# Mutating a minibinder against a Sulfolobaceae hemerythrin

The starting design is a 93-residue helical minibinder directed at a hemerythrin from Sulfolobaceae. All structures and outcomes here come from modelling, so every statement about binding is a prediction, not a measurement.

Target sequence: MYFVTKITQIVNDTTRLLLFEHAVLRIRLPLILKLKDEEKLNEFEKLHDFVVNSHAKVEDIVVFPLVEKKIVDPYSHDHLLIKKYGDGILKDRRMDWIERYIKTVLDHNKGEEEKVFPTLKQEISLEPSIRIIKEFGNEKYYYITGLEVP

Starting binder: MLTPEELFKEIFDRAYDYVEENGSSPDDFDFEDFLDKFDLEEVIEVAKYFSGGDVSELQALIFLEKMAILIYFGPGADPDDVAEFFKDFLKRQ

The two are predicted to dock like this:
Amino acid sequence: MYFVTKITQIVNDTTRLLLFEHAVLRIRLPLILKLKDEEKLNEFEKLHDFVVNSHAKVEDIVVFPLVEKKIVDPYSHDHLLIKKYGDGILKDRRMDWIERYIKTVLDHNKGEEEKVFPTLKQEISLEPSIRIIKEFGNEKYYYITGLEVP
Amino acid sequence: MLTPEELFKEIFDRAYDYVEENGSSPDDFDFEDFLDKFDLEEVIEVAKYFSGGDVSELQALIFLEKMAILIYFGPGADPDDVAEFFKDFLKRQ
Repeated sequence: MYFVTKITQIVNDTTRLLLFEHAVLRIRLPLILKLKDEEKLNEFEKLHDFVVNSHAKVEDIVVFPLVEKKIVDPYSHDHLLIKKYGDGILKDRRMDWIERYIKTVLDHNKGEEEKVFPTLKQEISLEPSIRIIKEFGNEKYYYITGLEVP
Repeated sequence: MLTPEELFKEIFDRAYDYVEENGSSPDDFDFEDFLDKFDLEEVIEVAKYFSGGDVSELQALIFLEKMAILIYFGPGADPDDVAEFFKDFLKRQ
């Protein structure tokens, strides 16, 4: 049981962790479109919080400093736009904007997989990423990813 | 008539076959197409059995999501391990 839910049993470095999280987002983001009304907005809020304060934060703090600036700059900028867009959706309760948010996040993630992650020459330790996840919140992270933080 | 455990194994086998047949990578995963392979009421009934309580449509959708994810990423994914994961997941709700 424990081996299936622990981060270190599923992935062995930060890049693989982020790819796992991209897979989770690829499934969970369209999943919330099946929901109605307040449930959809509530699940969107949880997912946006994860995207900004866990996933993108690990990228900004742990991964992007290791990438050539001109390669990573568009993706760093995307994180600011994604935060602003999702915050606006929540503030104004714009459920009709969620679908475009999803496309924006998924396109951004694909760009990272194609242009950013392949430039990394060495494995990146999980430790700093786990620290950021703990600051985000173990239970919130588990709700999205299904992973236990050591 | 299947027991809840037998129904779960059928659901797991269906998810496993889908992942094997429709791509070795989650990059091409189509959740709508995946969901069409299941009767959501059956998924809810299995989840109720494992939780011992009510299960929402949202929780059933997340159950299927986690099953797919664990098949993609779990080392030698075993239906018993997936069932134990889901029991813990629902308990923390």

The binder's helix 4 lies along a largely hydrophobic stretch of the target, from Phe20 to Leu35. Its helix 5 meets the target's two ends, around Thr5 and Tyr142, while its helix 2 and the preceding loop reach target Arg26, Ile27, Leu31 and Lys34.

Each trial applies several mutations together and is compared with the parent, the best design so far, so individual effects can only be inferred. Residues belong to the binder unless labelled as the target's.

## Trial 1: p.Phe29Met/p.Lys66His/p.Ile69Leu

Loop residue Phe29 rests on target Ile27. In helix 4, Lys66 hydrogen-bonds to the backbone of target Ile144 and Thr145, close to the like-charged target Arg28, and Ile69 covers target Phe20, Ala23, Val24 and Ile27.

The variant ranks far worse. Met29 only grazes its partner, His66 loses the bond to target Ile144, and Leu69 leaves target Ala23. Looser packing and weaker backbone anchoring probably add up.

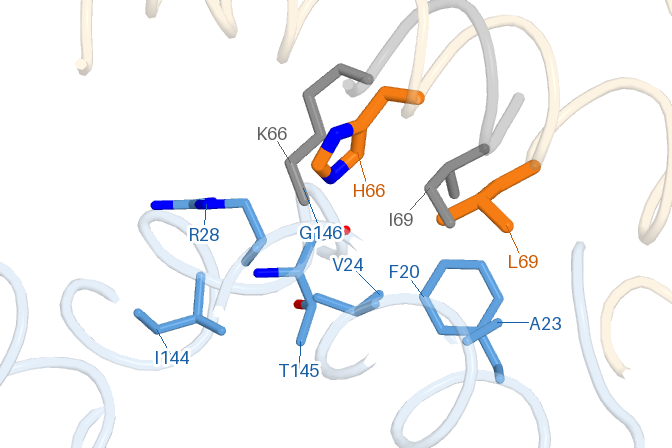
p.Ile69Leu and p.Lys66His near target Phe20, Val24, Ile144 and Thr145, with old side chains gray, new ones orange and target residues blue. In every panel, a dashed line is a polar contact in that particular model; only those that persist from model to model count as bonds in the text.

## Trial 2: p.Phe29Leu/p.Leu58Lys/p.Leu61Lys

Phe29 touches target Ile27. In helix 4, Leu58 meets target Leu35, Glu39 and Glu43, and Leu61 meets target Leu31 and Lys34.

This design falls far behind in the prediction. The model cannot place it reliably, so its contacts are unknown. Charged lysines are plausibly poor partners for the target's leucines.

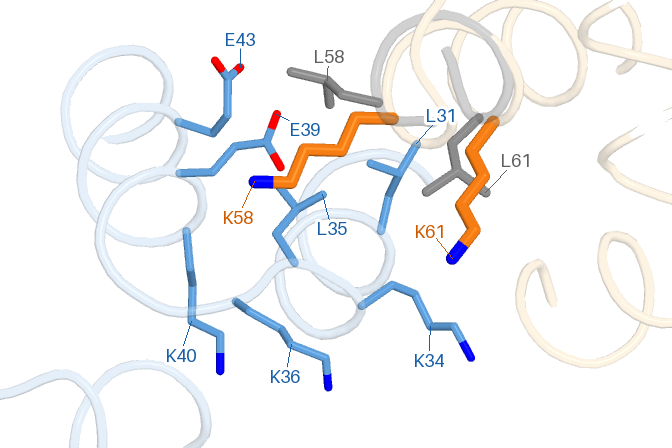
p.Leu58Lys and p.Leu61Lys, laid onto the parent's pose, near target Leu31, Lys34, Leu35 and Glu43.

## Trial 3: p.Ile62Val/p.Ala77Met/p.Asp88His

Ile62 in helix 4 contacts target Arg28 and Tyr143. Loop residue Ala77 has no consistent partner, and Asp88 in helix 5 brushes target Tyr142.

The variant ranks better and becomes the parent. Met77 reaches target Val4, Val62 retains only target Arg28, and His88 lightly touches target Tyr2 and Tyr142. Methionine's longer nonpolar side chain may supply useful packing.

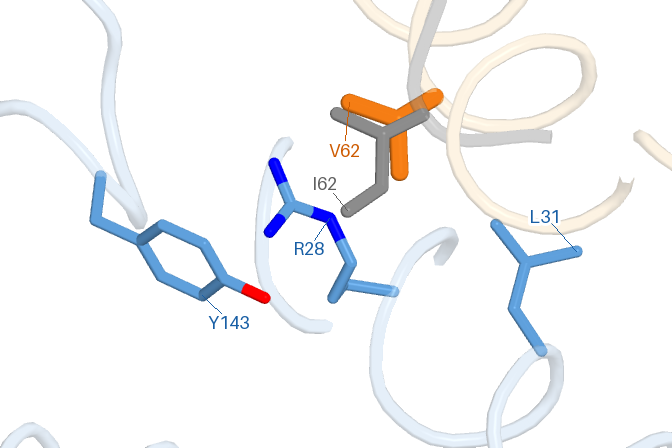
p.Ile62Val beside target Arg28, Leu31 and Tyr143.

## Trial 4: p.Asp27Glu/p.Lys66Glu/p.Glu84Arg

Loop residue Asp27 forms a salt bridge with target Arg26 but lies near target Glu113. Lys66 bonds to the backbone of target Ile144 and Thr145, and Glu84 in helix 5 skims target Met1.

The set is predicted to destabilize the complex greatly, and no dependable pose emerges. Glutamate at 66 might seem to suit the nearby target Arg28, but it cannot donate hydrogen bonds as lysine does, a possible cause.

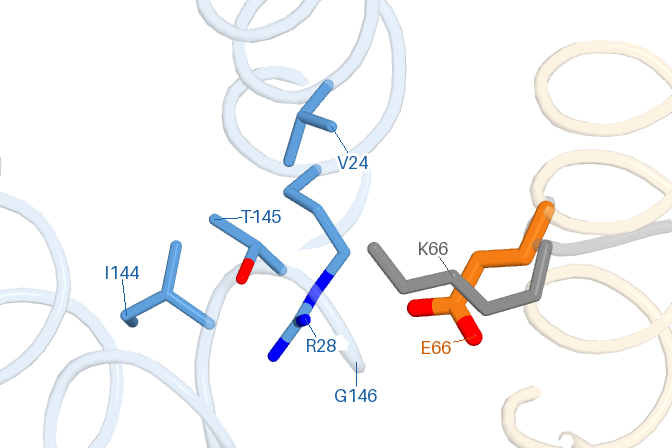
p.Lys66Glu near target Arg28, Ile144 and Thr145.

## Trial 5: p.Leu35Ile/p.Asp81Asn/p.Gln93Asn

In this parent, neither Leu35 in helix 2 nor Asp81 in helix 5 holds a lasting contact. The terminal Gln93 lies against target Tyr143.

The result ranks far worse. Asn81 gains target Phe3 and Ile35 remains unengaged, while the shorter Asn93 loses its partner. Glu65's salt bridge to target Arg28 also disappears, which may matter, although the contacts do not show why it breaks.

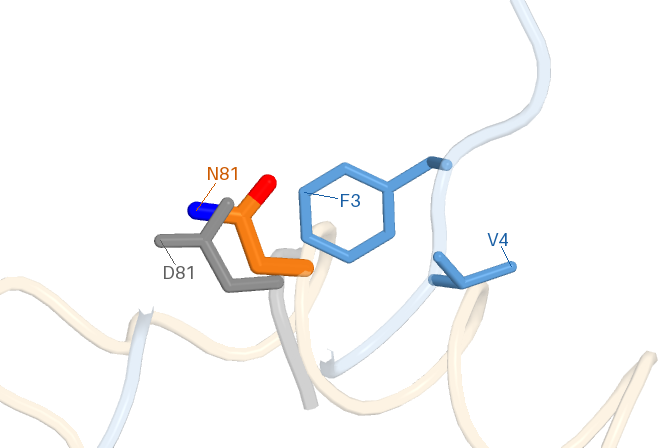
p.Asp81Asn beside target Phe3 and Val4.

## Trial 6: p.Asp81Arg/p.Phe85Tyr/p.Phe89Ile

All sit in helix 5. Asp81 is unengaged, Phe85 contacts target Thr5 and Gly146, and Phe89 lies on target Tyr142 and Gly146, with a backbone hydrogen bond to the former.

The variant comes out far behind in the prediction. Arg81 reaches target Phe3 and Tyr85 bonds to the backbone of target Gly146, but Ile89 scarcely reaches its partners. Losing the phenyl ring's fit may outweigh those gains.

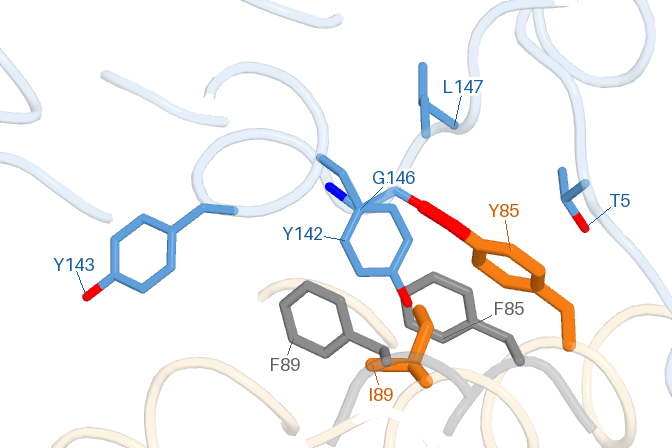
p.Phe85Tyr and p.Phe89Ile near target Thr5, Tyr142 and Gly146.

## Trial 7: p.Leu35Arg/p.Glu65Met/p.Glu84Met

Glu65 in helix 4 lies against target Ile27 and Arg28, forming a salt bridge with the arginine. Leu35 has no stable partner, and Glu84 grazes target Met1.

The design ranks far below the parent, and its placement is uncertain. Methionine cannot form Glu65's salt bridge, a likely contributor.

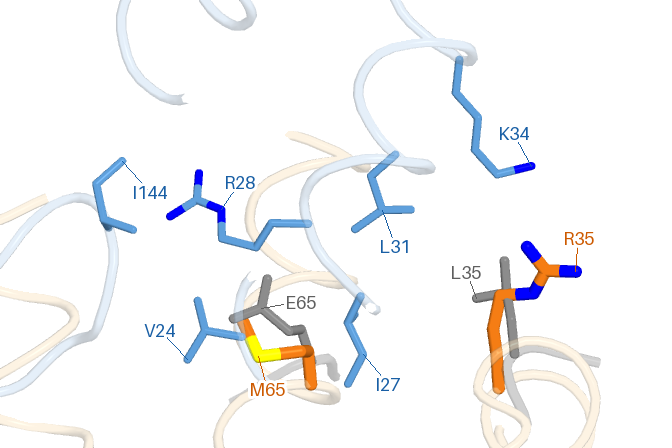
p.Glu65Met and p.Leu35Arg near target Ile27, Arg28, Leu31 and Lys34.

## Trial 8: p.Lys66His/p.Phe89Tyr/p.Arg92Tyr

Lys66 holds the backbone of target Ile144 and Thr145, and Phe89 covers target Tyr142 and Gly146. Arg92 in helix 5 touches target Tyr142 and pairs with target Glu139 and Glu148.

A large destabilization of the complex is predicted. Tyr89 adds hydrogen bonds to target Arg28 and Ile144, and Tyr92 rests on target Tyr142 and Tyr143. However, the salt bridges at 92 and the hydrogen bonds at 66 vanish, probably costing more.

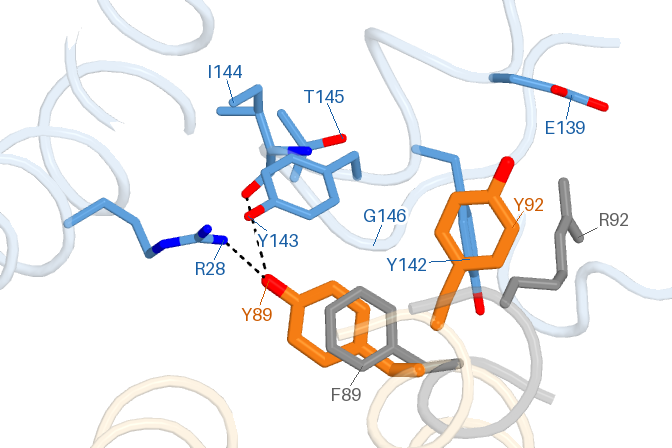
p.Phe89Tyr and p.Arg92Tyr among target Arg28, Glu139, Tyr142 and Ile144.

## Trial 9: p.Pro26Phe/p.Asp27Ser/p.Leu58Tyr

In the loop, Pro26 makes a backbone hydrogen bond to target Arg26, and Asp27 pairs with that arginine near target Glu113. Leu58 touches target Leu35 and Glu43.

The variant comes out ahead in the prediction and is the new parent. Phe26 covers target Ala23 and Ile27, and Tyr58 spans target Leu31, Ile32 and Leu35. Ser27 gives up the salt bridge but makes a backbone hydrogen bond to target Arg26. Broader hydrophobic coverage and less charge repulsion could both help.

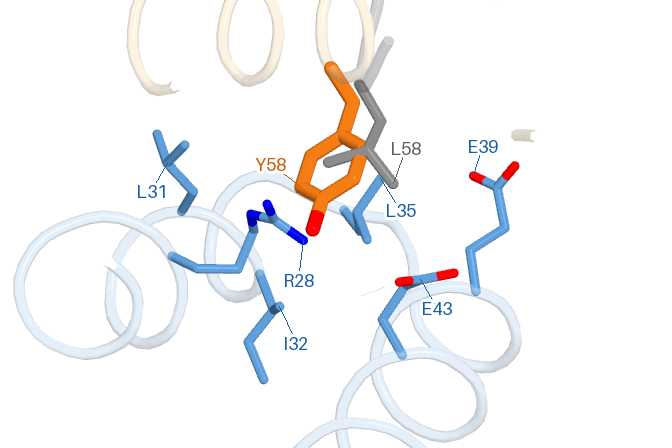
p.Leu58Tyr beside target Leu31, Ile32, Leu35 and Glu43.

## Trial 10: p.Phe26Tyr/p.Phe31Tyr/p.Glu65Asp

Phe26 contacts target Ala23 and Ile27, Phe31 in helix 2 contacts target Ile27 and Leu31, and Glu65 pairs with target Arg28.

This combination ranks far worse. Tyr26 hydrogen-bonds to the backbone of target Ala23 but leaves target Ile27, and Tyr31 leaves target Leu31. Asp65 keeps the charge yet loses the salt bridge, suggesting that reach matters too.

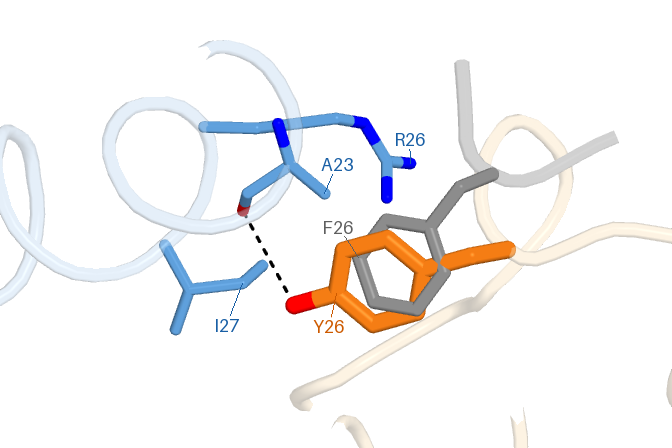
p.Phe26Tyr beside target Ala23, Arg26 and Ile27.

## Trial 11: p.Leu61Gln/p.Phe73Tyr/p.Met77Ser

Leu61 meets target Leu31 and Lys34, and Met77 meets target Val4. Phe73 in helix 4 nestles among target Arg16, Leu19, Phe20 and Ala23.

The mutations are predicted to destabilize the complex. Gln61 adds a hydrogen bond to target Lys34, but Ser77 loses contact and Tyr73 shifts to target Ile10 and Phe20. Ile69 also loses much of its packing, so the central fit seems disturbed.

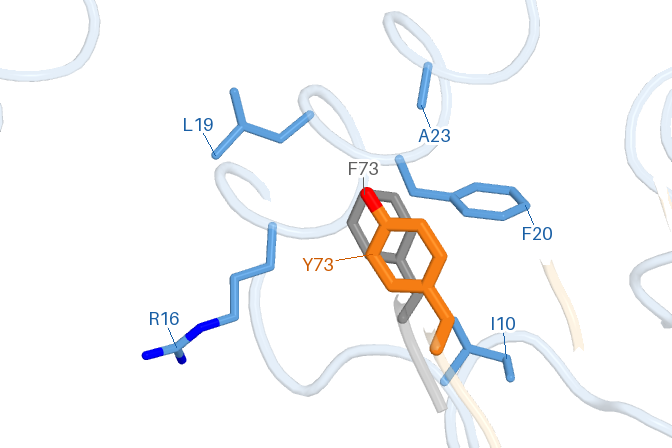
p.Phe73Tyr among target Ile10, Arg16, Leu19, Phe20 and Ala23.

## Trial 12: p.Glu32Asp/p.His88Asn/p.Phe89Leu

Glu32 in helix 2 forms a salt bridge with target Lys34. His88 now touches target Phe3, and Phe89 sits on target Tyr142 and Gly146.

The variant ranks worse. Asp32 loses its pairing, while Asn88 and Leu89 make only glancing contacts. Each replacement is smaller and probably falls short of the target surface.

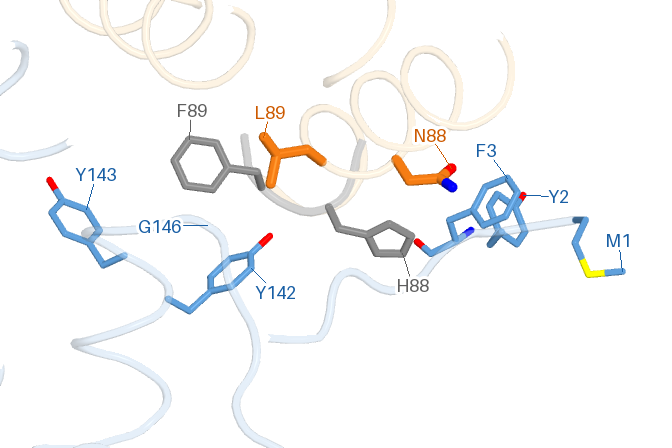
p.Phe89Leu and p.His88Asn near target Tyr2, Phe3, Tyr142 and Gly146.

## Trial 13: p.Leu61Ile/p.Phe73Met/p.Met77Ile

Leu61 contacts target Leu31 and Lys34, Phe73 occupies the patch around target Leu19 and Phe20, and Met77 touches target Val4.

In the prediction, this design trails far behind. Ile61 keeps the same partners and Ile77 moves to target Phe3. Met73 touches target Ile10 and Phe20 but abandons target Arg16, Leu19 and Ala23. Hydrophobicity alone appears insufficient here.

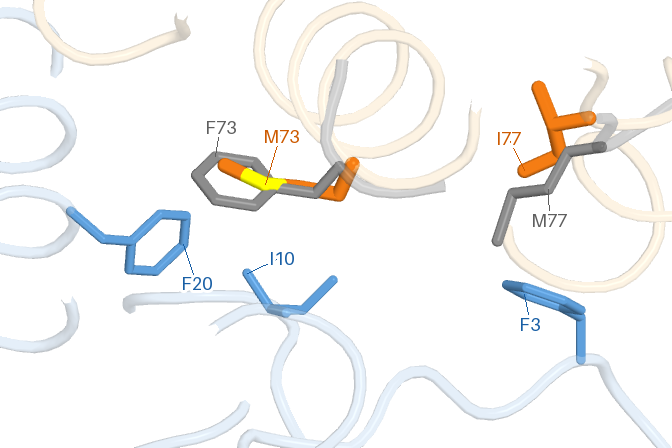
p.Phe73Met and p.Met77Ile near target Phe3, Ile10 and Phe20, with the parent laid onto the new pose.

## Trial 14: p.Tyr58Leu/p.Ile69Val/p.Arg92His

Tyr58 spans target Leu31, Ile32 and Leu35, Ile69 covers target Phe20, Ala23, Val24 and Ile27, and Arg92 pairs with target Glu139 and Glu148.

The design ranks below the parent. Leu58 releases target Leu31 and Ile32, Val69 releases target Val24 and Ile27, and His92 forms no salt bridge. Any of these losses could contribute.

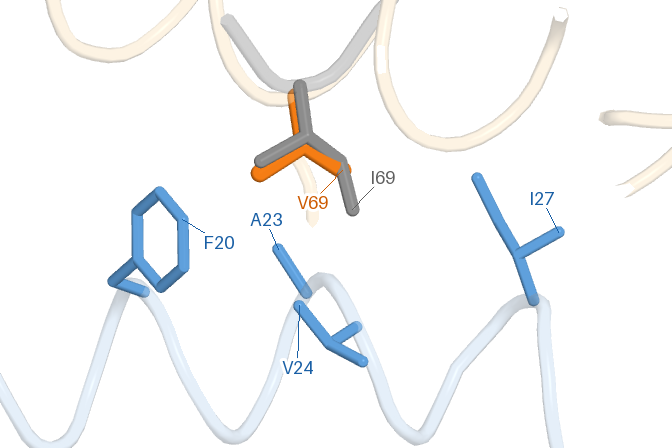
p.Ile69Val against target Phe20, Ala23, Val24 and Ile27.

## Trial 15: p.Glu65Gln/p.Tyr72Phe/p.Phe89Leu

Glu65 pairs with target Arg28, Tyr72 in helix 4 has no regular partner, and Phe89 contacts target Tyr142 and Gly146.

The predicted complex is much less stable. Gln65 preserves the packing without the salt bridge, Phe72 stays unengaged, and Leu89 keeps only target Tyr142. Lys66 also loses its usual backbone partners. As p.Phe89Leu accompanied a smaller setback in trial 12, the missing charge at 65 is a reasonable suspect.

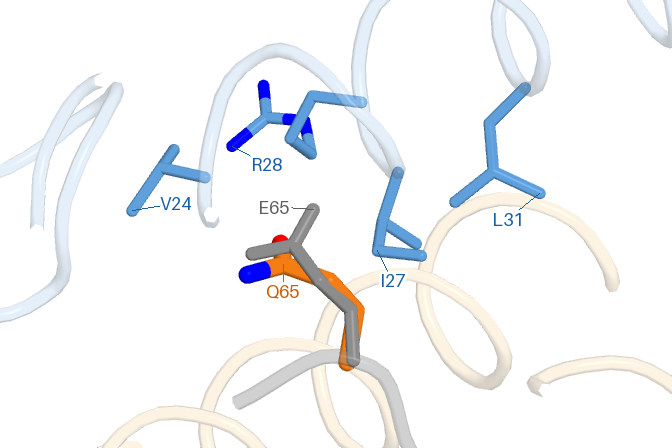
p.Glu65Gln beside target Ile27 and Arg28.

## Trial 16: p.Ser27Asp/p.Phe31Leu/p.Phe73Ser

Ser27 makes a backbone hydrogen bond to target Arg26, Phe31 touches target Ile27 and Leu31, and Phe73 covers target Arg16, Leu19, Phe20 and Ala23.

The variant ranks far worse. Asp27 restores the repulsion with target Glu113, Leu31 loses target Ile27, and Ser73 retains only target Phe20. Glu65's salt bridge breaks too. Removing the rings likely leaves hydrophobic surface uncovered.

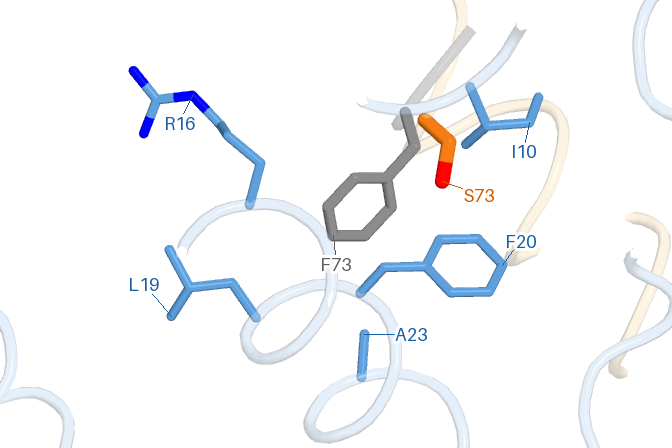
p.Phe73Ser near target Arg16, Leu19, Phe20 and Ala23.

## Trial 17: p.Leu70Phe/p.Gly74Ala/p.Val82Leu

Leu70 in helix 4 brushes target Thr5. Neither loop residue Gly74 nor Val82 in helix 5 makes a sustained contact.

The set is predicted to stabilize the complex and is carried forward. Phe70 reaches target Thr5, Ile10, Phe20 and Leu147, Ala74 touches target Ile10, and Leu82 remains unengaged. The added bulk at 70 and 74 probably fills an underused hydrophobic patch.

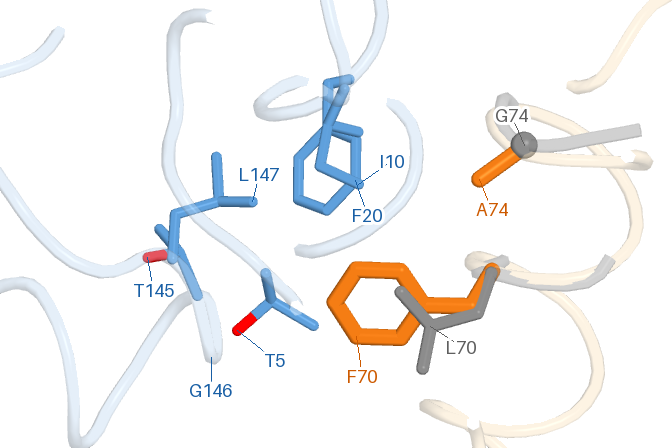
p.Leu70Phe and p.Gly74Ala among target Thr5, Ile10, Phe20 and Leu147.

## The final design

The best design combines the mutations of trials 3, 9 and 17. It ranks far better than the start, and its interface is predicted with confidence.

Final binder: MLTPEELFKEIFDRAYDYVEENGSSFSDFDFEDFLDKFDLEEVIEVAKYFSGGDVSEYQALVFLEKMAIFIYFAPGMDPDDLAEFFKHFLKRQ

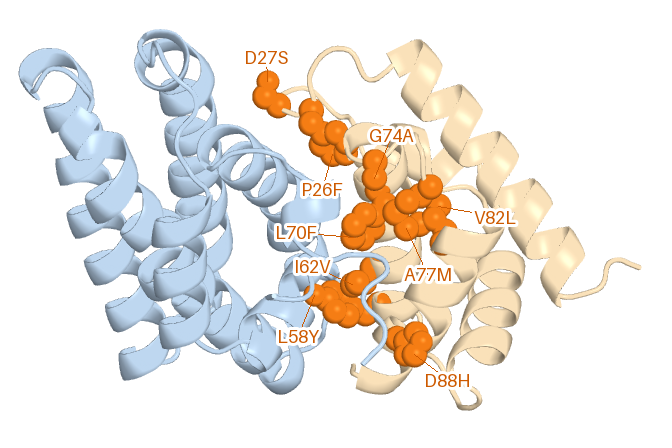
The final complex, with the target pale blue, the binder pale orange and side chains that differ from the start as orange spheres.

## What this target wants from a binder

The predictions favor close, extensive hydrophobic coverage. Ile69, Phe70 and Phe73 surround target Phe20, with Ala74 and Met77 extending toward target Ile10 and Thr5. Phe26, Phe29 and Phe31 cover target Ile27, while Tyr58 and Leu61 cover target Leu31. Phe85 and Phe89 rest around target Gly146.

They also favor long charged side chains at specific sites: Glu65 for target Arg28, Arg92 for target Glu139 and Glu148, and Lys66 for the backbone of target Ile144 and Thr145. Neutral serine seems to suit position 27, near target Glu113.

Although no mutation was tested alone, the predictions argue against shrinking the main packing residues, placing lysines at 58 and 61, shortening or neutralizing Glu65, and trading well-fitted phenylalanines for tyrosines to gain hydrogen bonds.